# Reshaping a Nanobody Against Ap4A Hydrolase

The target is diadenosine tetraphosphate (Ap4A) hydrolase from *Thermoflavifilum*.

Target sequence: MCPFCKKKPEDYFAESQHFAAIYNLAPIVPGHSLVIPKQHVESLFDLPDEAFVEMMKFSKRIMKFLCDYFHTNAFDWAIQEKPPAGQSVAHLHLHLIPRYENDLPLPGDWYVQMVASEKQQIDVHMRARLSEEALQQMTERLKQAAAAYFTSN

Starting nanobody, numbered sequentially: QVQLVESGGGSVQAGGSLRLSCAASGRTSDIFNMAWFRQAPGKERENVAVIVFIPVMTYYAESVKGRFTISRDNAKNTVYLQMNSLKPEDTAVYYCAASEEPIVGMIKPSHVDYWGQGTQVTVSS

Co-folded model of the target and the binder:
Amino acid sequence: MCPFCKKKPEDYFAESQHFAAIYNLAPIVPGHSLVIPKQHVESLFDLPDEAFVEMMKFSKRIMKFLCDYFHTNAFDWAIQEKPPAGQSVAHLHLHLIPRYENDLPLPGDWYVQMVASEKQQIDVHMRARLSEEALQQMTERLKQAAAAYFTSN
Amino acid sequence: QVQLVESGGGSVQAGGSLRLSCAASGRTSDIFNMAWFRQAPGKERENVAVIVFIPVMTYYAESVKGRFTISRDNAKNTVYLQMNSLKPEDTAVYYCAASEEPIVGMIKPSHVDYWGQGTQVTVSS
């Protein structure tokens, strides 16, 4: 079963009608999150235009929240469509990656790190994955903060 | 509701090493980062190193890069500061600090929610 399809509402830190924001199991920097369709959709091209618009609006709100929460205004976005682009999980997901001063050796190093992170989504034996407890703790922190943030803004 | 207890301070000759420990107890689940600060006589308290937990990221003051290493033992809720190649200028009271603020990078004293009591490090020539 697709690991993103196994996610339940308690695993989301925020959601819209058709999309969810989840913390990355193998984050490359603090705040590295994913926006995913709640239903199993494999390709960006399978989204109707209205769903794509919802995805982008939701992702922008989530990115703003992450930036405010982690005290930064820098970020990278990426969709890696299909395995030649580095996708390890066949479920559409947009990476939301906050960036910080001196977070990686070079600004472009996020891509190499993200490829390694993608492999850890499917390989339970790789050591860089967050524990279930750590993932749950971070998810709960973000869920509480997001609820307060979107009520106030 | 978080208590921080430092240990491992002491006296050492220049070029030597010391390892400081900070044991955290209480409601530690809300802690985003832990840090070491130091204060030399007549100087302001300065941030020496920070460890952020999810994912683990470490940051250092320029004056200690390459000599000091911050690390964490999750099982014991303990953070360490390994101090190598010590210099007389490293003489200070070292404080463990913890923050619930989700700041990635070096932090200021105003960001600290919990302080330890401090441990003296003295480096002689």
């Amino acid at each position: 079963m697709c690991p993103f399809c196994k996610k339940k509402p308690e695993d989301y830190f925020a959601e819209s009608q058709h999309f969810a924001a989840i913390y990355n199991l193998a984050p490359i920097v603090p705040g590295h999150s994913l926006v995913i369709p709640k239903q199993h959709v494999e390709s960006l091209f399978d989204l109707p235009d209205e769903a794509f618009v919802e995805m982008m609006k939701f992702s922008k709100r989530i990115m703003k929240f992450l930036c405010d929460y982690f005290h930064t205004n820098a970020f990278d976005w990426a969709i890696q469509e299909k395995p030649p682009a580095g996708q390890s999980v066949a479920h559409l997901h947009l990476h939301l990656i906050p960036r910080y001063e001196n977070d990686l050796p070079l600004p472009g190093d996020w891509y190499v790190q993200m490829v390694a992170s993608e492999k850890q989504q499917i390989d339970v034996h790789m050591r860089a994955r967050l524990s279930e407890e750590a993932l749950q703790q971070m998810t709960e922190r973000l869920k509480q903060a997001a609820a307060a943030y979107f009520t106030s803004n | 509701q978080v208590q921080l207890v430092e240990s491992g301070g002491g006296s050492v000759q220049a070029g030597g090493s010391l390892r400081l420990s900070c044991a955290a107890s209480g409601r530690t689940s809300d802690i985003f980062n832990m840090a070491w600060f130091r204060q030399a006589p007549g100087k302001e308290r300065e941030n020496v190193a920070v460890i952020v937990f999810i994912p683990v990221m470490t940051y250092y003051a320029e004056s200690v890069k390459g000599r000091f290493t911050i690390s964490r033992d999750n099982a014991k809720n303990t953070v360490y500061l390994q101090m190598n190649s010590l210099k007389p200028e490293d003489t200070a009271v070292y404080y463990c600090a913890a923050s619930e603020e989700p700041i990635v990078g070096m932090i200021k004293p105003s960001h600290v929610d919990y302080w330890g009591q401090g441990t003296q490090v003295t480096v002689s020539s």

All structures and binding outcomes here are computed predictions, not measurements.

## Alanine for Ser29, tryptophan for Phe53

Suppose the binder gets alanine in place of Ser29 in CDR1 and tryptophan in place of Phe53 in CDR2. Is that an upgrade?

Result: Yes, a predicted upgrade, and this becomes the baseline. Ala29 grazes target Gln137 and Arg141, whereas serine has no steady contact. Neither ring at position 53 has one either, and we cannot separate the two replacements' effects.

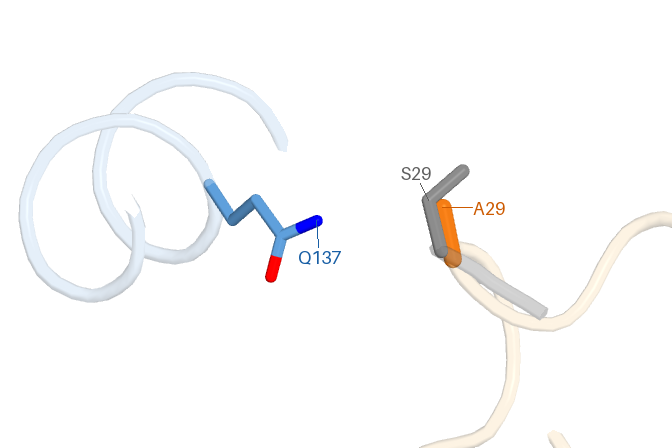
Alanine (orange) in place of Ser29 (gray), near target Gln137 (blue). The close-ups each come from a single predicted structure, whose polar contacts are dashed; the description keeps to bonds found in a majority of the models.

## Lysine for Pro55

Say we put lysine in place of Pro55 in CDR2. Gain, loss, or no real change?

Result: A large predicted loss. Proline rests against target Pro27, Val29 and Pro30. Lysine hydrogen-bonds to the Pro27 backbone, but binder Ile54 loses target Tyr23 and binder Phe32 loses target Arg141. A long, charged chain probably fits this nonpolar patch poorly.

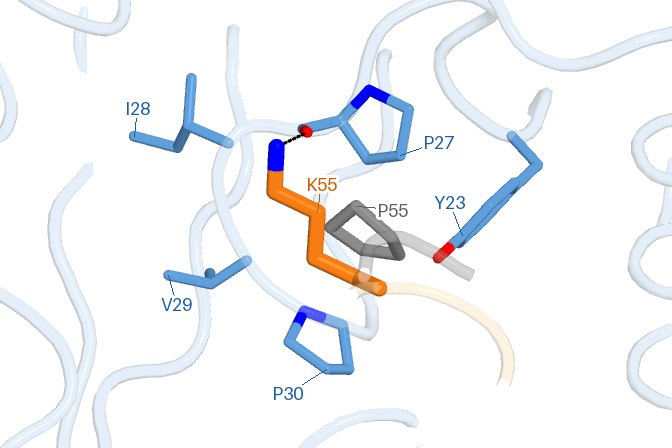
Lysine in place of Pro55, with target Tyr23 and Pro27 through Pro30.

## Alanine for Ile54

Would alanine in place of Ile54 in CDR2 be preferred over the baseline?

Result: Yes, it is predicted to bind better, and we keep it. Alanine retains the backbone hydrogen bond to target Tyr23 and contact with Leu130, while giving up packing against Tyr23 and Met138. Perhaps less bulk lets the loop settle more comfortably.

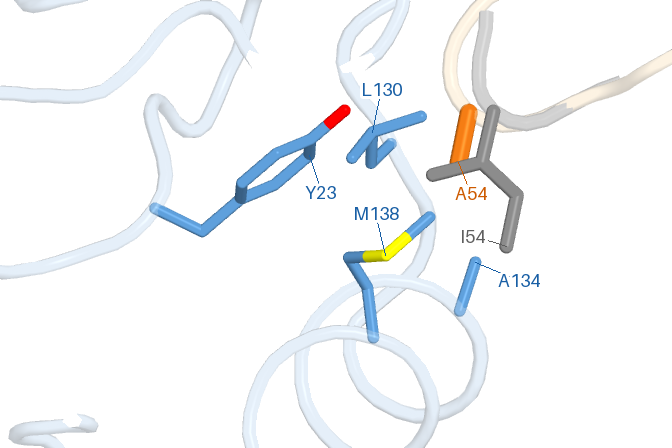
Alanine in place of Ile54, with target Tyr23, Leu130 and Met138.

## Leucine for Ile31, arginines for Tyr59 and Glu101

How should we rank a binder with leucine in place of Ile31 (CDR1) and arginine in place of both Tyr59 (CDR2) and Glu101 (CDR3)?

Result: About level in predicted binding, so the baseline stays. Arg59 gains a hydrogen bond to the backbone of target Glu101, while binder position 101 loses one to target His71. These may cancel. Position 31 brushes target Arg141 either way.

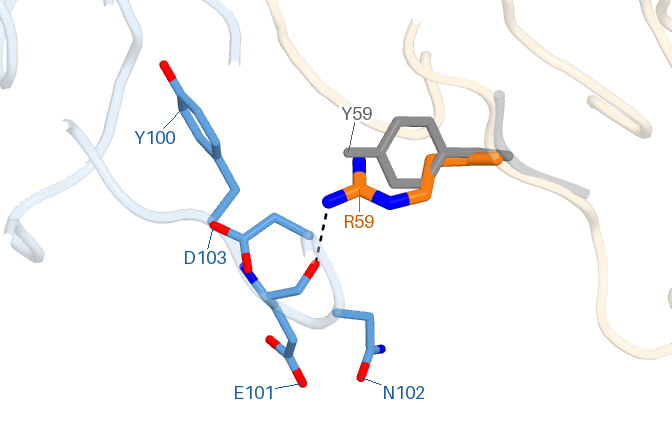
Arginine in place of Tyr59, with target Tyr100 through Asp103.

## Phenylalanine for Pro102

True or false: with phenylalanine in place of Pro102 in CDR3, the nanobody binds less well.

Result: True, far less well in the prediction. Phenylalanine keeps proline's partners, target Tyr69 and Phe70, and adds Pro30 and Met138. But binder Phe32 shifts from target Phe70 to Met138, suggesting that the new ring crowds its neighbor.

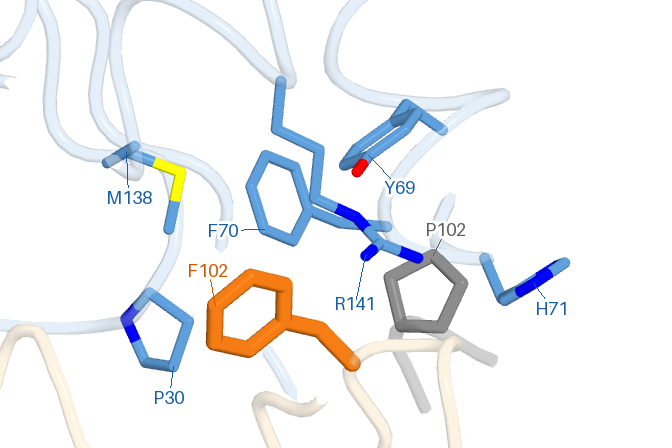
Phenylalanine in place of Pro102, with target Pro30, Tyr69, Phe70 and Met138.

## Histidine for Val104

Does histidine in place of Val104 in CDR3 strengthen or weaken the complex?

Result: It greatly weakens the modelled complex. Valine lies against target Pro30 and Tyr100, while histidine keeps only Tyr100. A compact, nonpolar side chain seems to suit these two rings better.

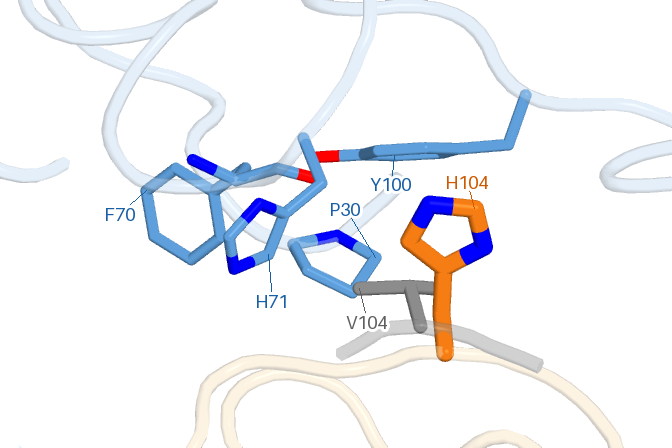
Histidine in place of Val104, with target Pro30 and Tyr100.

## Histidine for Tyr59

Suppose we try histidine in place of the binder's Tyr59. Is that an upgrade?

Result: No, the prediction is more of a wash, and tyrosine stays. Tyrosine skims target Glu101, Asn102 and Asp103, and histidine only Asn102. Such light contacts apparently cost little to lose.

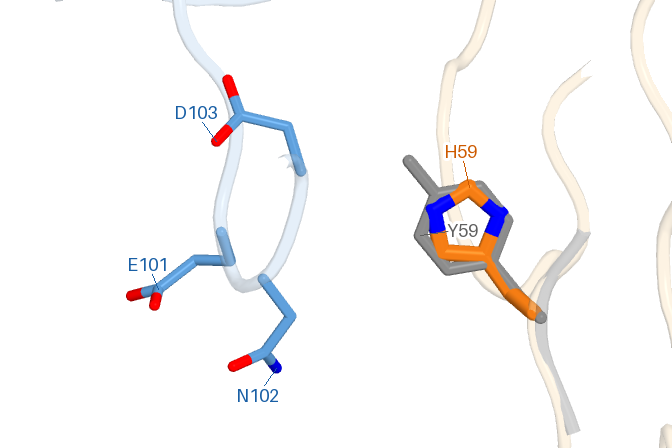
Histidine in place of Tyr59, with target Glu101 through Asp103.

## Leucine for Pro55

Say we engineer leucine in place of Pro55 into the binder. Gain, loss, or no real change?

Result: A large computed loss. Proline fits along target Pro27 through Pro30, but the leucine variant cannot be placed reliably. Being nonpolar is apparently not enough, and proline's shape or rigidity may matter.

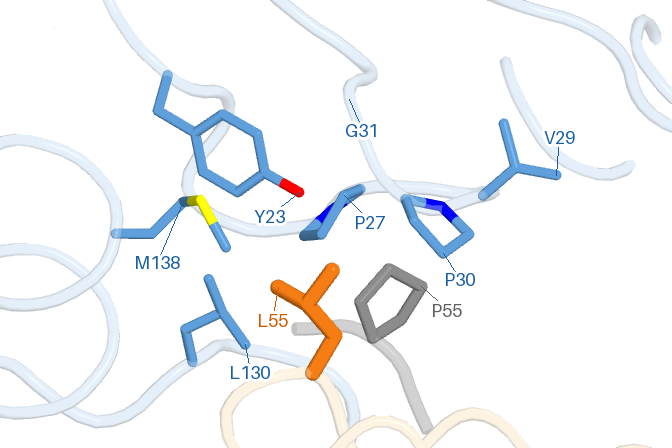
Leucine in place of Pro55, with target Pro27, Val29 and Pro30.

## Asparagine for Ala29

Would asparagine in place of the binder's Ala29 be preferred?

Result: No, neither is expected to bind better, so alanine stays. Glancing contacts with target Gln137 and Arg141 give way to a backbone hydrogen bond with Gln137. That bond may only repay the cost of displacing water.

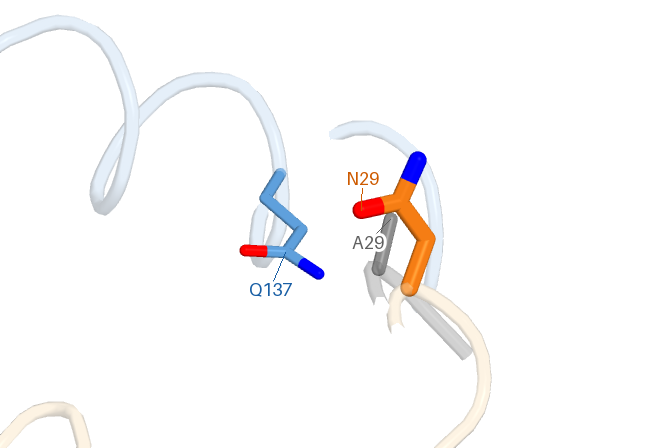
Asparagine in place of Ala29, with target Gln137.

## Tyrosine for Val104

Where does a binder with tyrosine in place of Val104 rank?

Result: Far below the baseline in predicted binding. Valine's fit against target Pro30 and Tyr100 gives way to an uncertain arrangement. As with histidine, a ring may be too bulky.

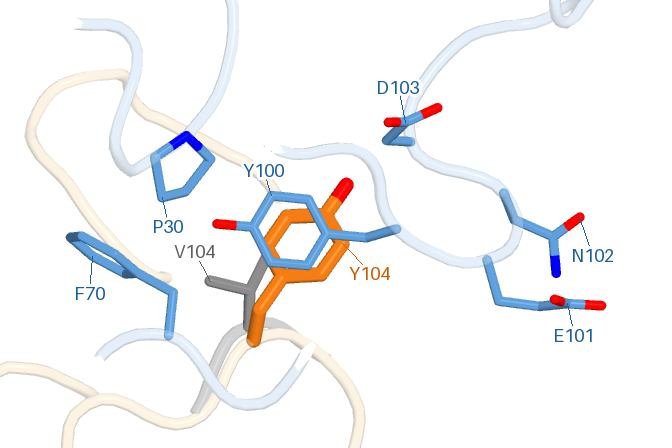
Tyrosine in place of Val104, with target Pro30, Phe70 and Tyr100.

## Tyrosine for Pro55

True or false: with tyrosine in place of Pro55, the nanobody binds less well.

Result: True, predicted binding falls sharply. Tyrosine keeps most of proline's packing and hydrogen-bonds to target Tyr23. However, binder Ala54 loses target Tyr23 and Leu130, and binder Phe32 loses target Arg141. As with lysine, the new bond seems to come at the neighbors' expense.

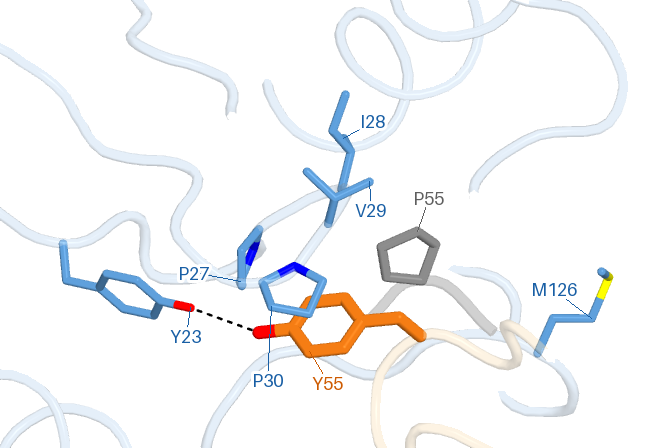
Tyrosine in place of Pro55, with target Tyr23 and Pro27 through Pro30, the old binder overlaid on the new pose.

## Isoleucine for Ala54, valine for Pro102, glutamine for Val104

This step gives the binder isoleucine in place of Ala54, valine in place of Pro102 and glutamine in place of Val104. Does that strengthen or weaken the complex?

Result: It is predicted to weaken it greatly. The baseline residues touch target Tyr23, Leu130, Tyr69, Phe70, Pro30 and Tyr100. The variant has no dependable placement, and no single replacement can take the blame.

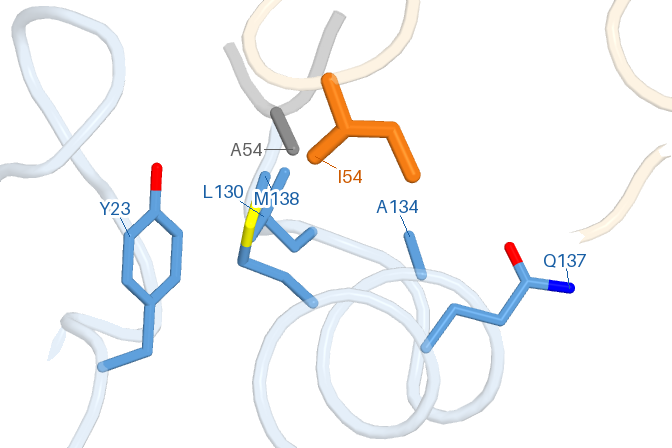
Isoleucine in place of Ala54, overlaid on the earlier pose, with target Tyr23, Leu130 and Met138.

## Tryptophan for Tyr59

Suppose we put tryptophan in place of the binder's Tyr59. Is that an upgrade?

Result: Yes, a computed upgrade, and the new baseline. Like tyrosine, tryptophan only brushes target Glu101 and Asn102, and it loses the light touch on Asp103. The contacts do not explain the gain.

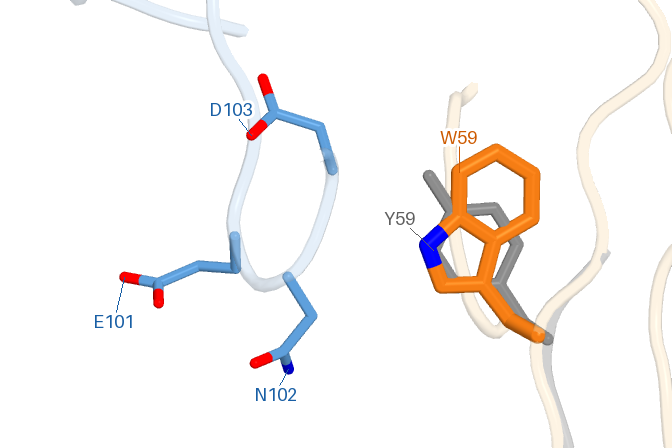
Tryptophan in place of Tyr59, with target Glu101 through Asp103.

## Leucine for Ile31, tyrosine for Asn33, phenylalanine for Ile103

Say CDR1 gets leucine in place of Ile31 and tyrosine in place of Asn33, while CDR3 gets phenylalanine in place of Ile103. Gain, loss, or no real change?

Result: A predicted gain, and all three carry forward. Position 31 still grazes target Arg141, position 33 still lacks a steady partner, and position 103 still leans on target His71. Binder Trp59 now packs against target Asn102. Phenylalanine may suit the histidine ring, but this step does not isolate it.

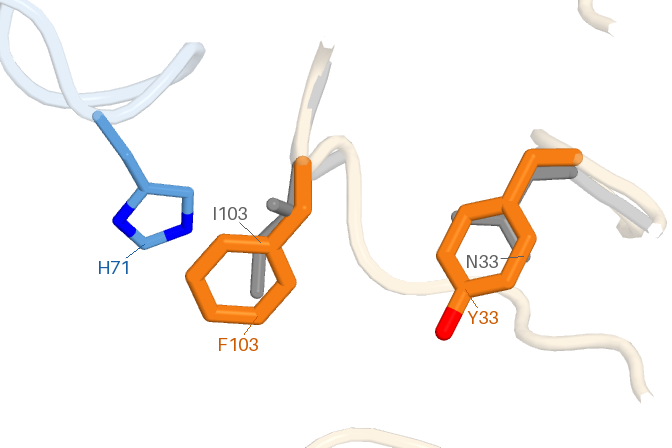
Phenylalanine in place of Ile103 and tyrosine in place of Asn33, with target His71.

## Proline for Ala54

Would proline in place of the binder's Ala54 be preferred?

Result: No, the baseline is predicted to bind far better. Proline keeps target Tyr23 and Leu130 and adds Met138, while binder Met57 and Trp59 also gain contacts. None of this explains the drop, though proline may strain the loop.

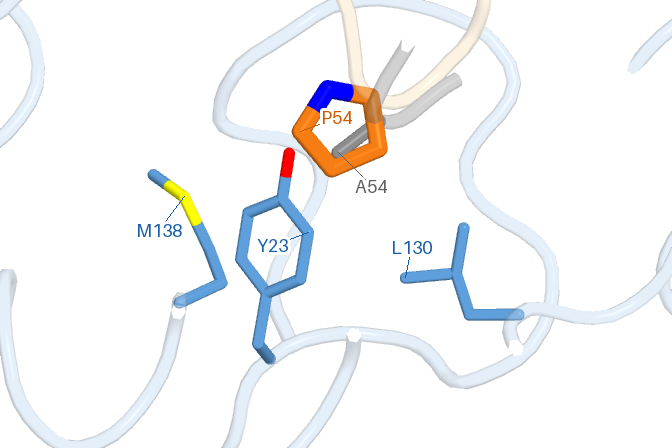
Proline in place of Ala54, with target Tyr23, Leu130 and Met138.

## Asparagine for Asp30

How does asparagine in place of Asp30 in CDR1 rank?

Result: About level in predicted binding, so aspartate stays. Both make a backbone hydrogen bond to target Arg141, which suggests that the negative charge matters little.

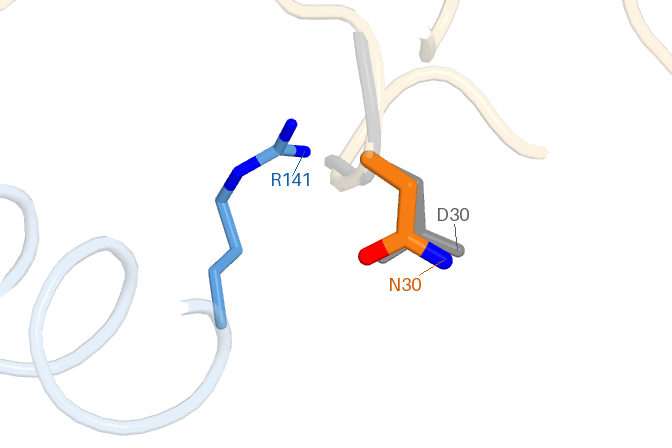
Asparagine in place of Asp30, with target Arg141.

## What this target wants

The best design carries Ala29, Leu31, Tyr33, Trp53, Ala54, Trp59 and Phe103. Its interface is confidently modelled, and it is predicted to bind far better than the starting nanobody.

Final sequence: QVQLVESGGGSVQAGGSLRLSCAASGRTADLFYMAWFRQAPGKERENVAVIVWAPVMTWYAESVKGRFTISRDNAKNTVYLQMNSLKPEDTAVYYCAASEEPFVGMIKPSHVDYWGQGTQVTVSS

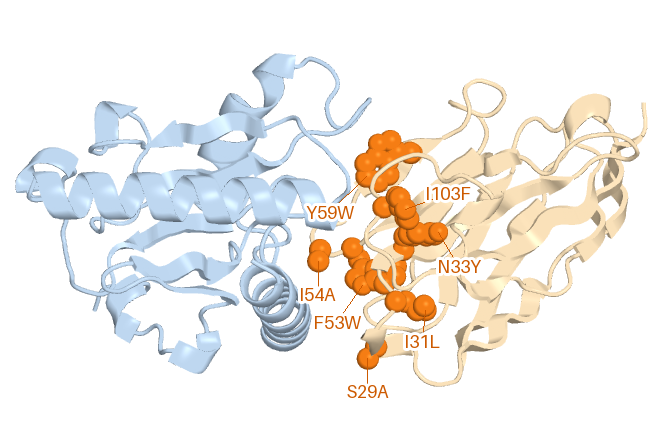
The final complex, with the target pale blue, the binder pale orange and the changed side chains as orange spheres.

The predictions favor compact, nonpolar binder residues at the core: Pro55 against target Pro27 through Pro30, Pro102 against Tyr69 and Phe70, and Val104 against Pro30 and Tyr100. At binder position 54, beside target Tyr23 and Leu130, they prefer alanine to isoleucine or proline.

Around that core, the favored design uses aromatic rings: Phe32 on target Pro30, Phe70 and Arg141, Trp59 on Asn102, and Phe103 on His71. Backbone hydrogen bonds link binder Asp30 and Glu100 to target Arg141, and binder Ala54 to target Tyr23.

The predictions argue against larger or more polar side chains at binder positions 55, 102 and 104, even when they add contacts, since those can come at the cost of a neighbor's fit.